# Shaping a nanobody against a Microterricola ASCH domain protein

The surface covered by this nanobody was a patch of helices and adjoining loops on an ASCH domain-containing protein from Microterricola. It offered an aromatic ring, several acidic side chains and some accessible backbone.

Target sequence: MSFPTVDGLRTMELGHPGSSRTFLNDCVLNGTKRATAGLLSEYVDEGEPWEHVGERMVLVDDDTQPLGTIEITRVEETTFAEVTWEFAAAEGEGYADLAEWRSTHVEFWARSGDTVTDDTPVLCIYFDLISRGGVLHPAG

Starting nanobody: QVQLQESGGGLVQPGGSLRLSCAASGTIVSEVLMGWYRQAPGKERELVASINFKGRTVYAESVEGRFTISRDNVKNTLYLQMNSLKPEDTAMYYCRDWDDDSWGQGTQVTVSS

The two are predicted to dock like this:
């Protein structure tokens, strides 16, 4: 498996492909989504280094088309149980509380075949959108 | 085939209110991710509000606390209640269904004194 890049930068692929990814990308582009979570096991399985503070990455759609450039502002290793409300709110996905964040992420990761427990290591990644760019589809 | 028809736009004074409607056919508004975008002249189209099949909502920071997205499953209609309107809310407003990547034609909202 290769490490996809655009313009020499790693790509960020949010969510599952399809309408979910399109929605999450639009939340980043409208300024509400400033964080995302990954399982540490996914980094190990893919042989991929963690994001680091100051790293610029390209937000992409399902066709690896660039939508914008983000810059990583915080990277925190924690456990699933210890994910904070600050982080859950920064994800910008409208969670009412941590219980909703937890149940949504159990379901999200289960679709990929991943079972999470309280002790599961999670990487919490914060970022800012620093520029927009890419292919825009006309309204249908 | 999904068809989306917006209505409810118009001219309103600052501080006023409008309710936009999006009548849908070919899709069920309670079963898909639906939302509202807006585009002001010379600006990029911006996601304003969304509601997913579980009823979870997301709002752009610029409208949070002032706008409310909702739906009427009997009428198969999506709404955007817009309160405390400001001149910067002036835009063409579009309804979207992400599952079918469908858009309406838009309804104009103009906020001026």
């Amino acid at each position: 498996m290769s490490f996809p890049t655009v313009d020499g930068l790693r790509t960020m692929e949010l969510g599952h492909p399809g309408s979910s990814r399109t929605f999450l990308n639009d939340c980043v582009l409208n300024g509400t989504k400033r964080a995302t979570a990954g399982l540490l096991s996914e980094y190990v399985d893919e042989g991929e280094p963690w994001e680091h503070v100051g790293e610029r990455m390209v937000l992409v759609d399902d066709d690896t088309q660039p939508l914008g450039t983000i810059e990583i502002t915080r990277v925190e290793e924690t456990t699933f149980a210890e994910v904070t409300w600050e982080f859950a709110a920064a994800e910008g996905e409208g969670y009412a509380d941590l219980a909703e964040w937890r149940s949504t992420h159990v379901e999200f990761w289960a679709r990929s075949g991943d079972t999470v427990t309280d002790d599961t290591p999670v990487l919490c990644i914060y970022f800012d959108l620093i520029s927009r760019g890419g292919v825009l589809h006309p309204a249908g | 085939q999904v068809q989306l028809q917006e209505s409810g736009g118009g001219l309103v004074q600052p501080g006023g209110s409008l309710r936009l409607s999006c009548a849908a056919s070919g899709t069920i508004v309670s079963e898909v991710l639906m939302g509202w975008y807006r585009q002001a002249p010379g600006k990029e189209r911006e996601l304003v509000a969304s509601i997913n099949f579980k009823g979870r909502t997301v709002y752009a920071e610029s409208v949070e606390g002032r706008f409310t997205i909702s739906r009427d499953n009997v009428k198969n209609t999506l709404y955007l209640q817009m309160n405390s309107l400001k001149p910067e809310d002036t835009a063409m407003y579009y309804c979207r269904d992400w599952d079918d990547d469908s858009w309406g034609q838009g309804t104009q909202v103009t906020v001026s004194s």

All structures and outcomes here were computed, so they are plausible predictions that no experiment has checked. Residues are numbered sequentially along each chain, without an antibody numbering scheme.

At the start, binder residues Leu33, Leu47, Ser50, Val58 and Trp98 surrounded the target's helical Phe23. One turn along, target Asp26 took a hydrogen bond from binder Tyr37 and a salt bridge from binder Arg96. In CDR2, Arg56 lay along the target loop from Glu93 to Tyr95.

## Design 1: L33W and V58K

Combining L33W in CDR1 with V58K in CDR2 gave a large predicted loss. Both original side chains had rested on target Phe23, and Val58 also met target Glu93. The variant could not be placed reliably. A bulky indole or a charge beside the ring may have spoiled the fit, but the two effects could not be separated.

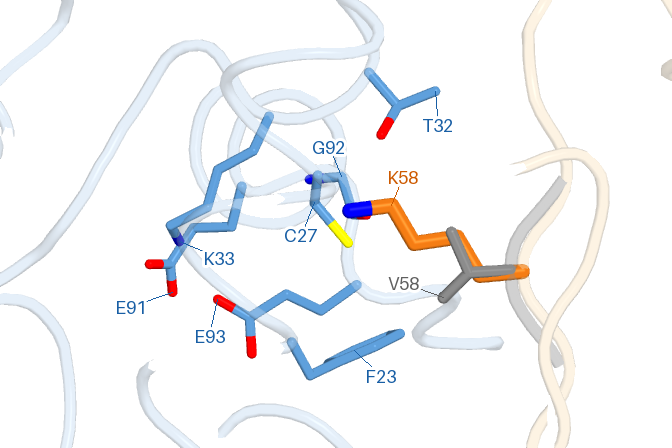
V58K overlaid on the earlier pose, with the old side chain gray, the new one orange, and target residues including Phe23, Thr32 and Glu93 blue. Each close-up shows one of several predicted models, with close polar atoms joined by dashes; the discussion ignores those that don't recur across predictions.

## Design 2: F53H and Y59L

With F53H and Y59L, both in CDR2, the design ranked higher and became the running best. Neither residue at position 53 made a lasting target contact, and Leu59 only grazed target Thr32, as the tyrosine had. Elsewhere, binder Glu61 settled against target Gly31 while binder Val58 left Phe23. These small shifts did not clearly explain the gain.

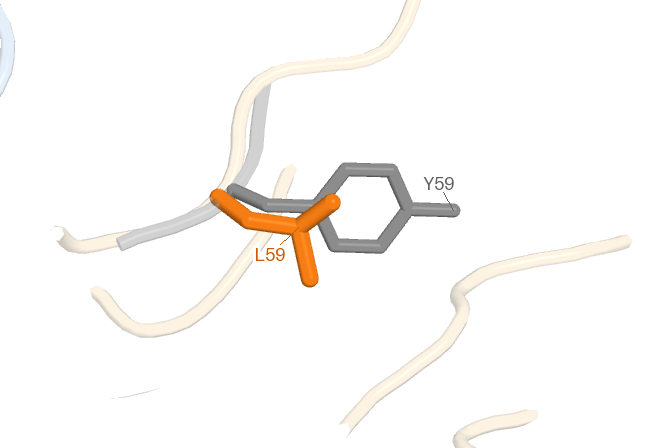
Y59L, with no target residue near enough to draw.

## Design 3: L33I and R56L

Predicted affinity decreased sharply with L33I and R56L, and no dependable pose emerged. Binder Arg56 had hydrogen-bonded to the backbone of target Glu93, lain against Gly94 and Tyr95, and formed a salt bridge with Glu100. Leucine can supply neither polar interaction, a plausible cause, although isoleucine's different branching may also have disturbed the contact with target Phe23.

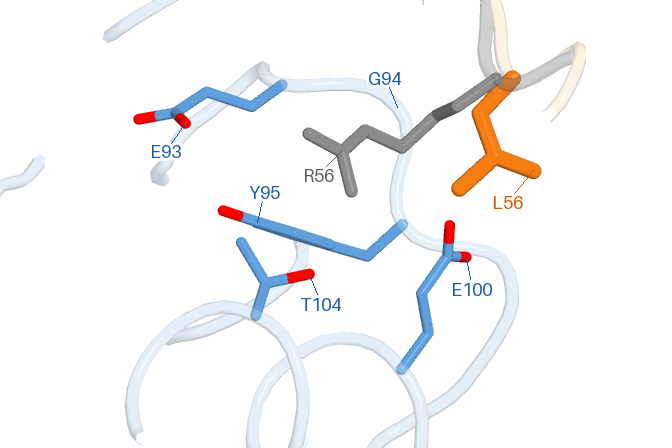
R56L overlaid on the earlier pose, beside target Glu93, Gly94, Tyr95, Glu100 and Thr104.

## Design 4: L33E and S50I

The pair L33E and S50I ranked far lower than the running best. Both replaced residues had touched target Phe23, and the variant's placement was uncertain. A carboxylate is a poor partner for a phenyl face on an acidic surface, and isoleucine may have needed more room than serine left.

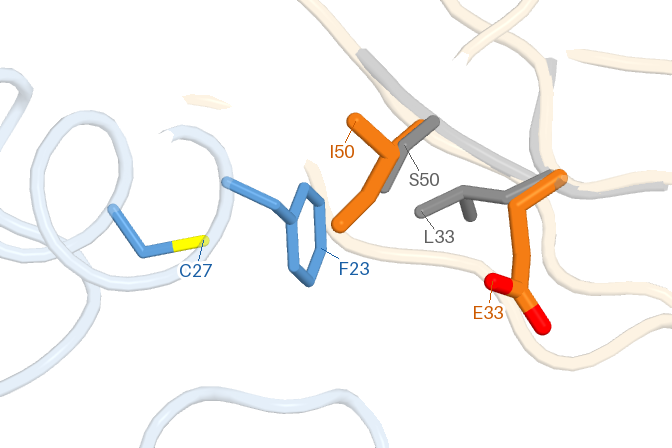
S50I and L33E superimposed on the earlier pose, with target Phe23 and Cys27.

## Design 5: T57S and W98S

A nanobody carrying T57S and W98S was predicted to bind more weakly, with no well-defined pose. Binder Thr57 had only brushed target Gly94, whereas Trp98 in CDR3 covered target Ser19 and Phe23. Losing that aromatic surface seemed the likelier cause, though this design did not isolate it.

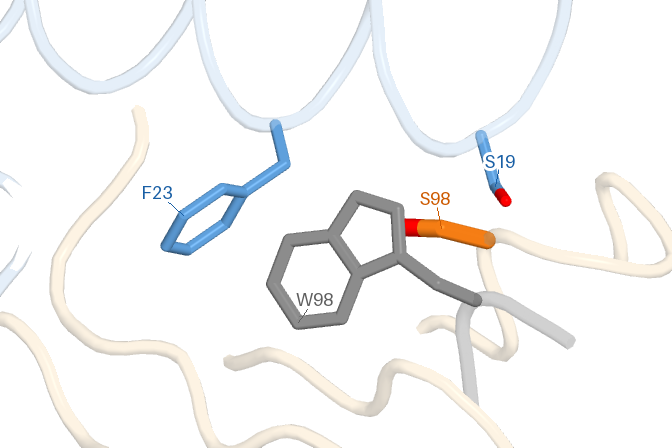
W98S beside target Ser19 and Phe23.

## Design 6: L33V and V58Y

Together, L33V and V58Y were predicted to be strongly deleterious. In the running best, Leu33 reached target Phe23 and Val58 sat against target Thr32 and Glu93. Valine may have fallen short of the ring, or tyrosine may have crowded the loops; without a trustworthy pose, both remained guesses.

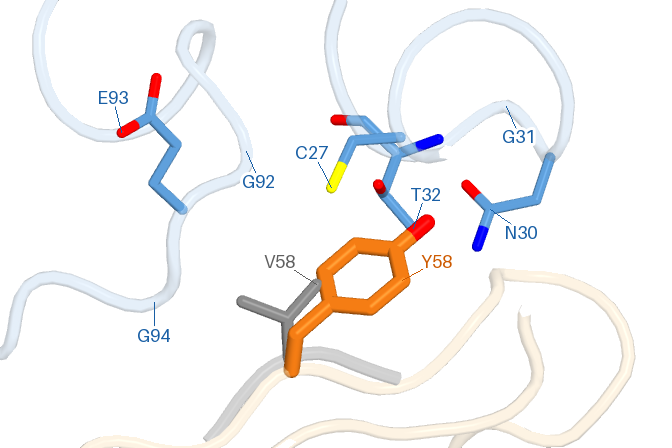
V58Y overlaid on the earlier pose, among target residues including Cys27, Thr32 and Glu93.

## Design 7: L33G, S50G and R56K

The triple substitution L33G, S50G and R56K brought a large predicted loss and no reliable placement. The glycines removed two side chains from around target Phe23. Lysine kept the positive charge but lacked arginine's flat guanidinium group, which probably helped engage both the target's Glu93 backbone and Glu100.

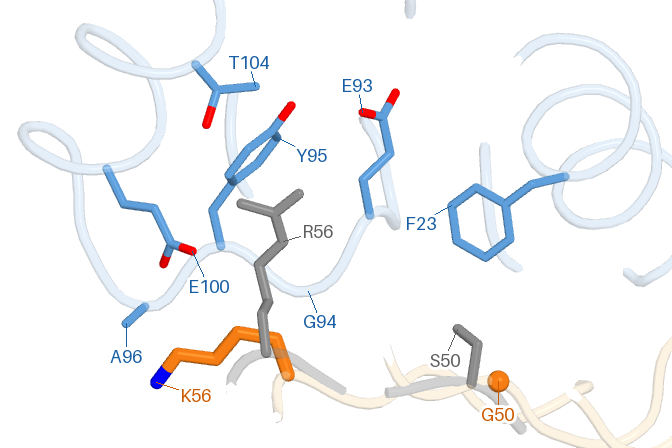
R56K and S50G, with target residues including Phe23, Glu93, Tyr95 and Glu100.

## Design 8: T57R, V58I and R96Y

As a set, T57R, V58I and R96Y were predicted to be neutral, and the running best stayed. Ile58 added target Phe23 and Cys27 to valine's contacts, while Arg57 merely skimmed target Gly94, as threonine had. Binder Arg96, by then only lightly touching target Thr22 and Asp26, became a tyrosine with no stable contact. The extra packing may have been offset, or may have counted for little.

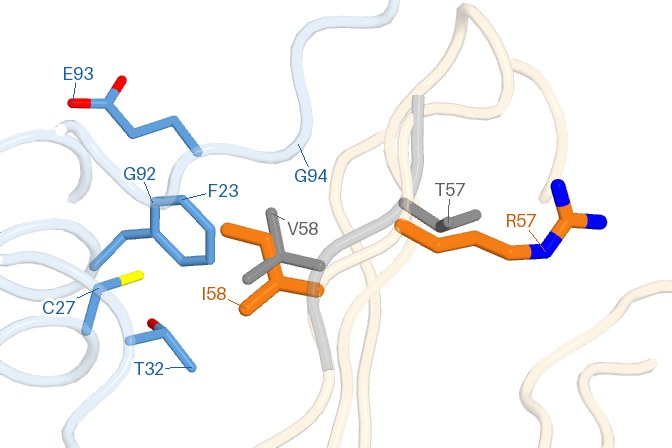
V58I and T57R, with target residues including Phe23, Cys27, Thr32 and Gly94.

## Design 9: T57I

On its own, T57I increased predicted affinity and was carried forward. Like threonine, isoleucine scarcely reached target Gly94, but the neighbouring binder Val58 regained its contact with Phe23. The benefit may therefore have been indirect, through a small adjustment in how CDR2 sat.

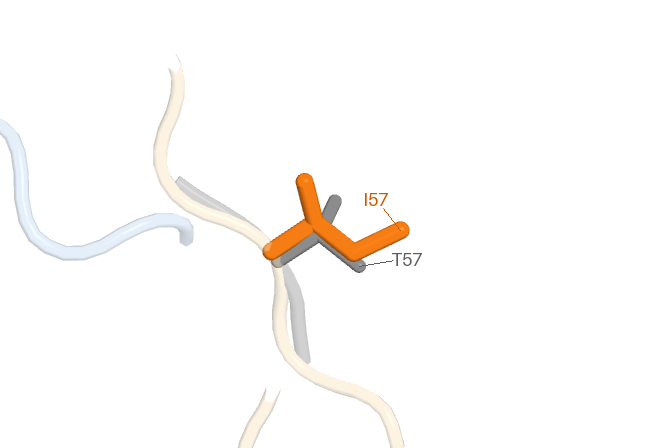
T57I, with no target residue within drawing range.

## Design 10: V29I, I57T and W98F

The design combining V29I, the reversion I57T and W98F ranked higher and became the running best. Binder position 29 still had no persistent target contact, and position 57 stayed marginal. Phe98 lay on target Thr22 and Phe23, where tryptophan had lain on Ser19 and Phe23. The smaller ring perhaps suited the helix better, but the gain belonged to the three substitutions jointly.

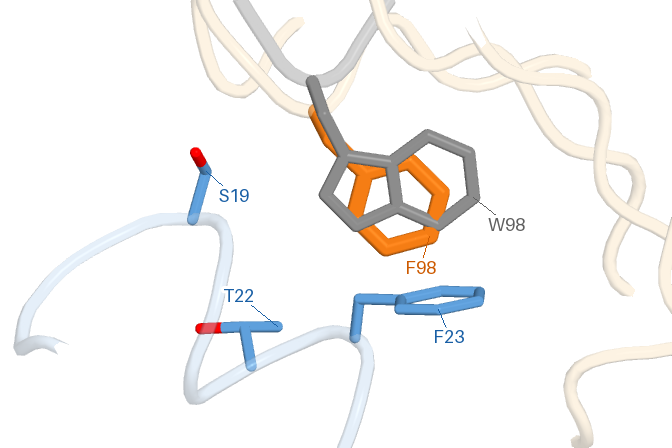
W98F beside target Ser19, Thr22 and Phe23.

## Design 11: K54Y and R56Y

Introducing K54Y and R56Y decreased predicted affinity steeply and left the pose unresolved. Binder Lys54 had formed a salt bridge with target Glu107. Arg56 had paired with target Glu100 and hydrogen-bonded to Thr104, besides holding the loop. The tyrosines removed two positive charges facing an acidic helix, which probably accounted for the loss.

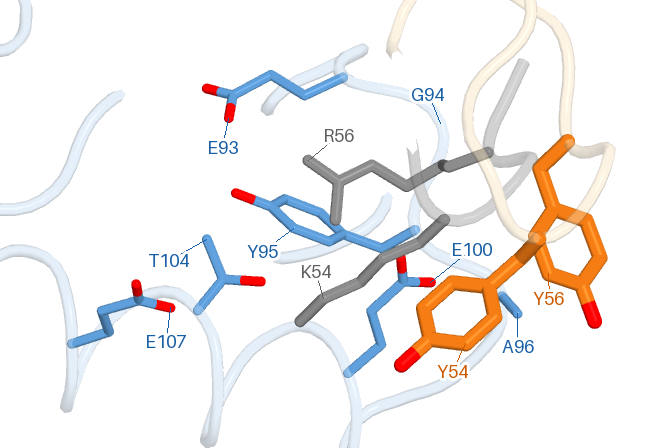
R56Y and K54Y overlaid on the earlier pose, with target residues including Tyr95, Glu100, Thr104 and Glu107.

## Design 12: L33P

The single substitution L33P ranked far lower. Leucine had leaned on target Phe23, and the proline variant had no convincing pose. Here position 33 alone was responsible, but proline also removes a backbone hydrogen-bond donor and restricts the chain, so the damage may have gone beyond lost packing.

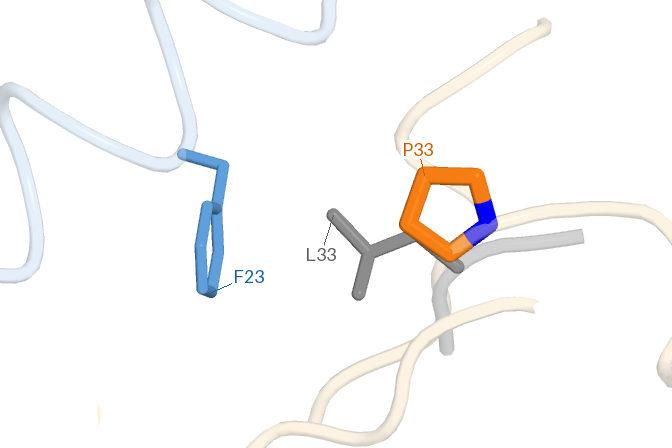
L33P beside target Phe23.

## Design 13: T57I and D100G

Restoring T57I alongside D100G in CDR3 gave a predicted gain, and both were kept. Binder position 57 still only brushed target Gly94, and position 100 had no steady partner before or after. Binder Ser50 lost contact with target Phe23, as did Ala60 with target Asn30, so the contacts did not explain the result. Isoleucine had helped in design 9, and glycine may have relaxed CDR3 or removed an unwelcome charge.

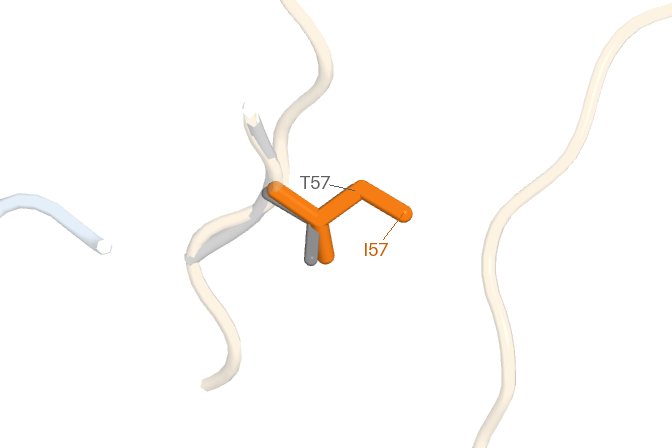
T57I, drawn without target residues because none lay close enough.

## Design 14: F98W

With the lone reversion F98W, the nanobody was predicted to bind much more weakly. Tryptophan kept target Phe23 but traded Thr22 for Ser19, and binder Asp99 lost its hydrogen bond to that serine. Binder Ser50 returned to Phe23 without compensating. The comparison favored phenylalanine in this background, possibly because the larger indole displaced Asp99 from its partner.

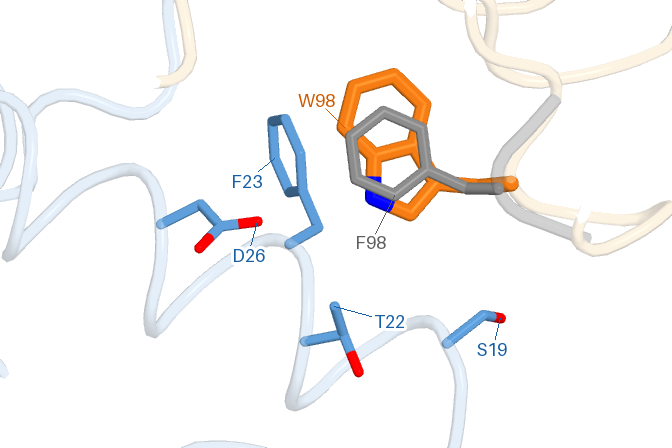
F98W with target Ser19, Thr22, Phe23 and Asp26.

## Design 15: L33K, R96T and D99T

A large predicted loss followed L33K, R96T and D99T, and the complex could not be modelled with confidence. The original residues had supplied, respectively, packing against target Phe23, a salt bridge to Asp26 and a hydrogen bond to Ser19. Lysine brought charge to a nonpolar contact and the threonines removed two charged partners of the helix; any of these could have contributed.

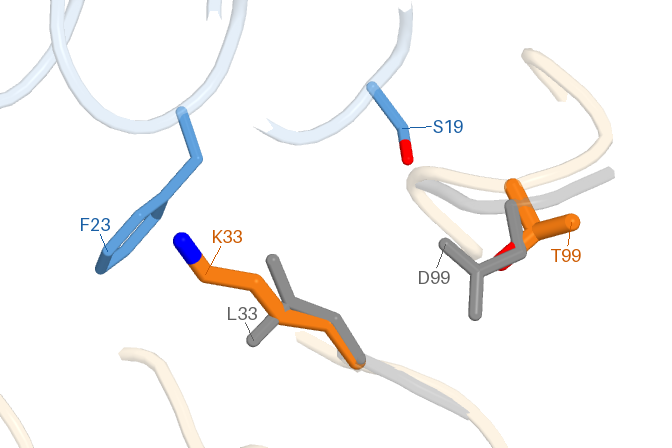
D99T and L33K overlaid on the earlier pose, with target Ser19 and Phe23.

## The overall best design

Design 13 was the best overall and ranked far higher than the start. It carried V29I, F53H, T57I, Y59L, W98F and D100G.

Final nanobody: QVQLQESGGGLVQPGGSLRLSCAASGTIISEVLMGWYRQAPGKERELVASINHKGRIVLAESVEGRFTISRDNVKNTLYLQMNSLKPEDTAMYYCRDFDGDSWGQGTQVTVSS

Its interface was confidently predicted and drew on the framework as well as the CDRs. Binder Glu44 and the backbone of Arg45 met target Arg132, and binder Glu61 formed a salt bridge with target Arg34.

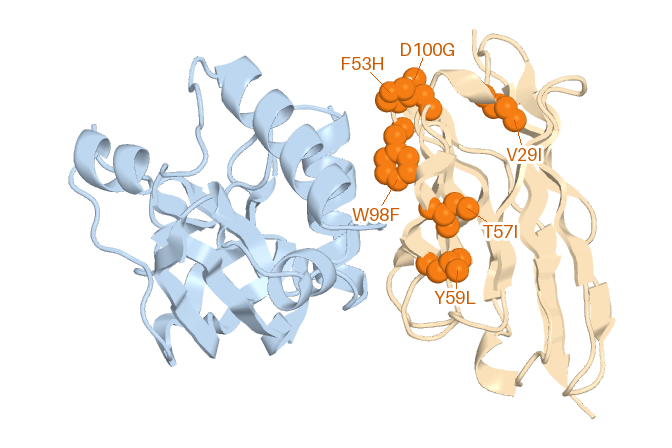
The whole final complex, with the target pale blue, the binder pale orange and side chains that differ from the start as orange spheres.

## What this target wants from a binder

The predictions favored moderately sized nonpolar side chains around target Phe23: binder Leu33, Leu47, Val58 and Phe98. At position 98, phenylalanine clearly beat tryptophan in the final background. At position 58, isoleucine was tolerated in one combination, whereas lysine and tyrosine appeared only in losing pairs.

Around that centre, the favored design matched the target's polar groups. Binder Tyr37 and Arg96 met Asp26, binder Asp99 met Ser19, and the positive Lys54 and Arg56 faced target Glu107 and Glu100. At the margin, isoleucine was preferred to threonine at binder position 57 despite hardly touching the target.

The predictions argued most consistently against replacing binder Leu33 or Arg56. Every design that did so ranked far lower, even with conservative replacements, although only L33P was tested alone. They favored keeping both residues, avoiding extra bulk or charge around target Phe23, and seeking further gains at the edge of the interface.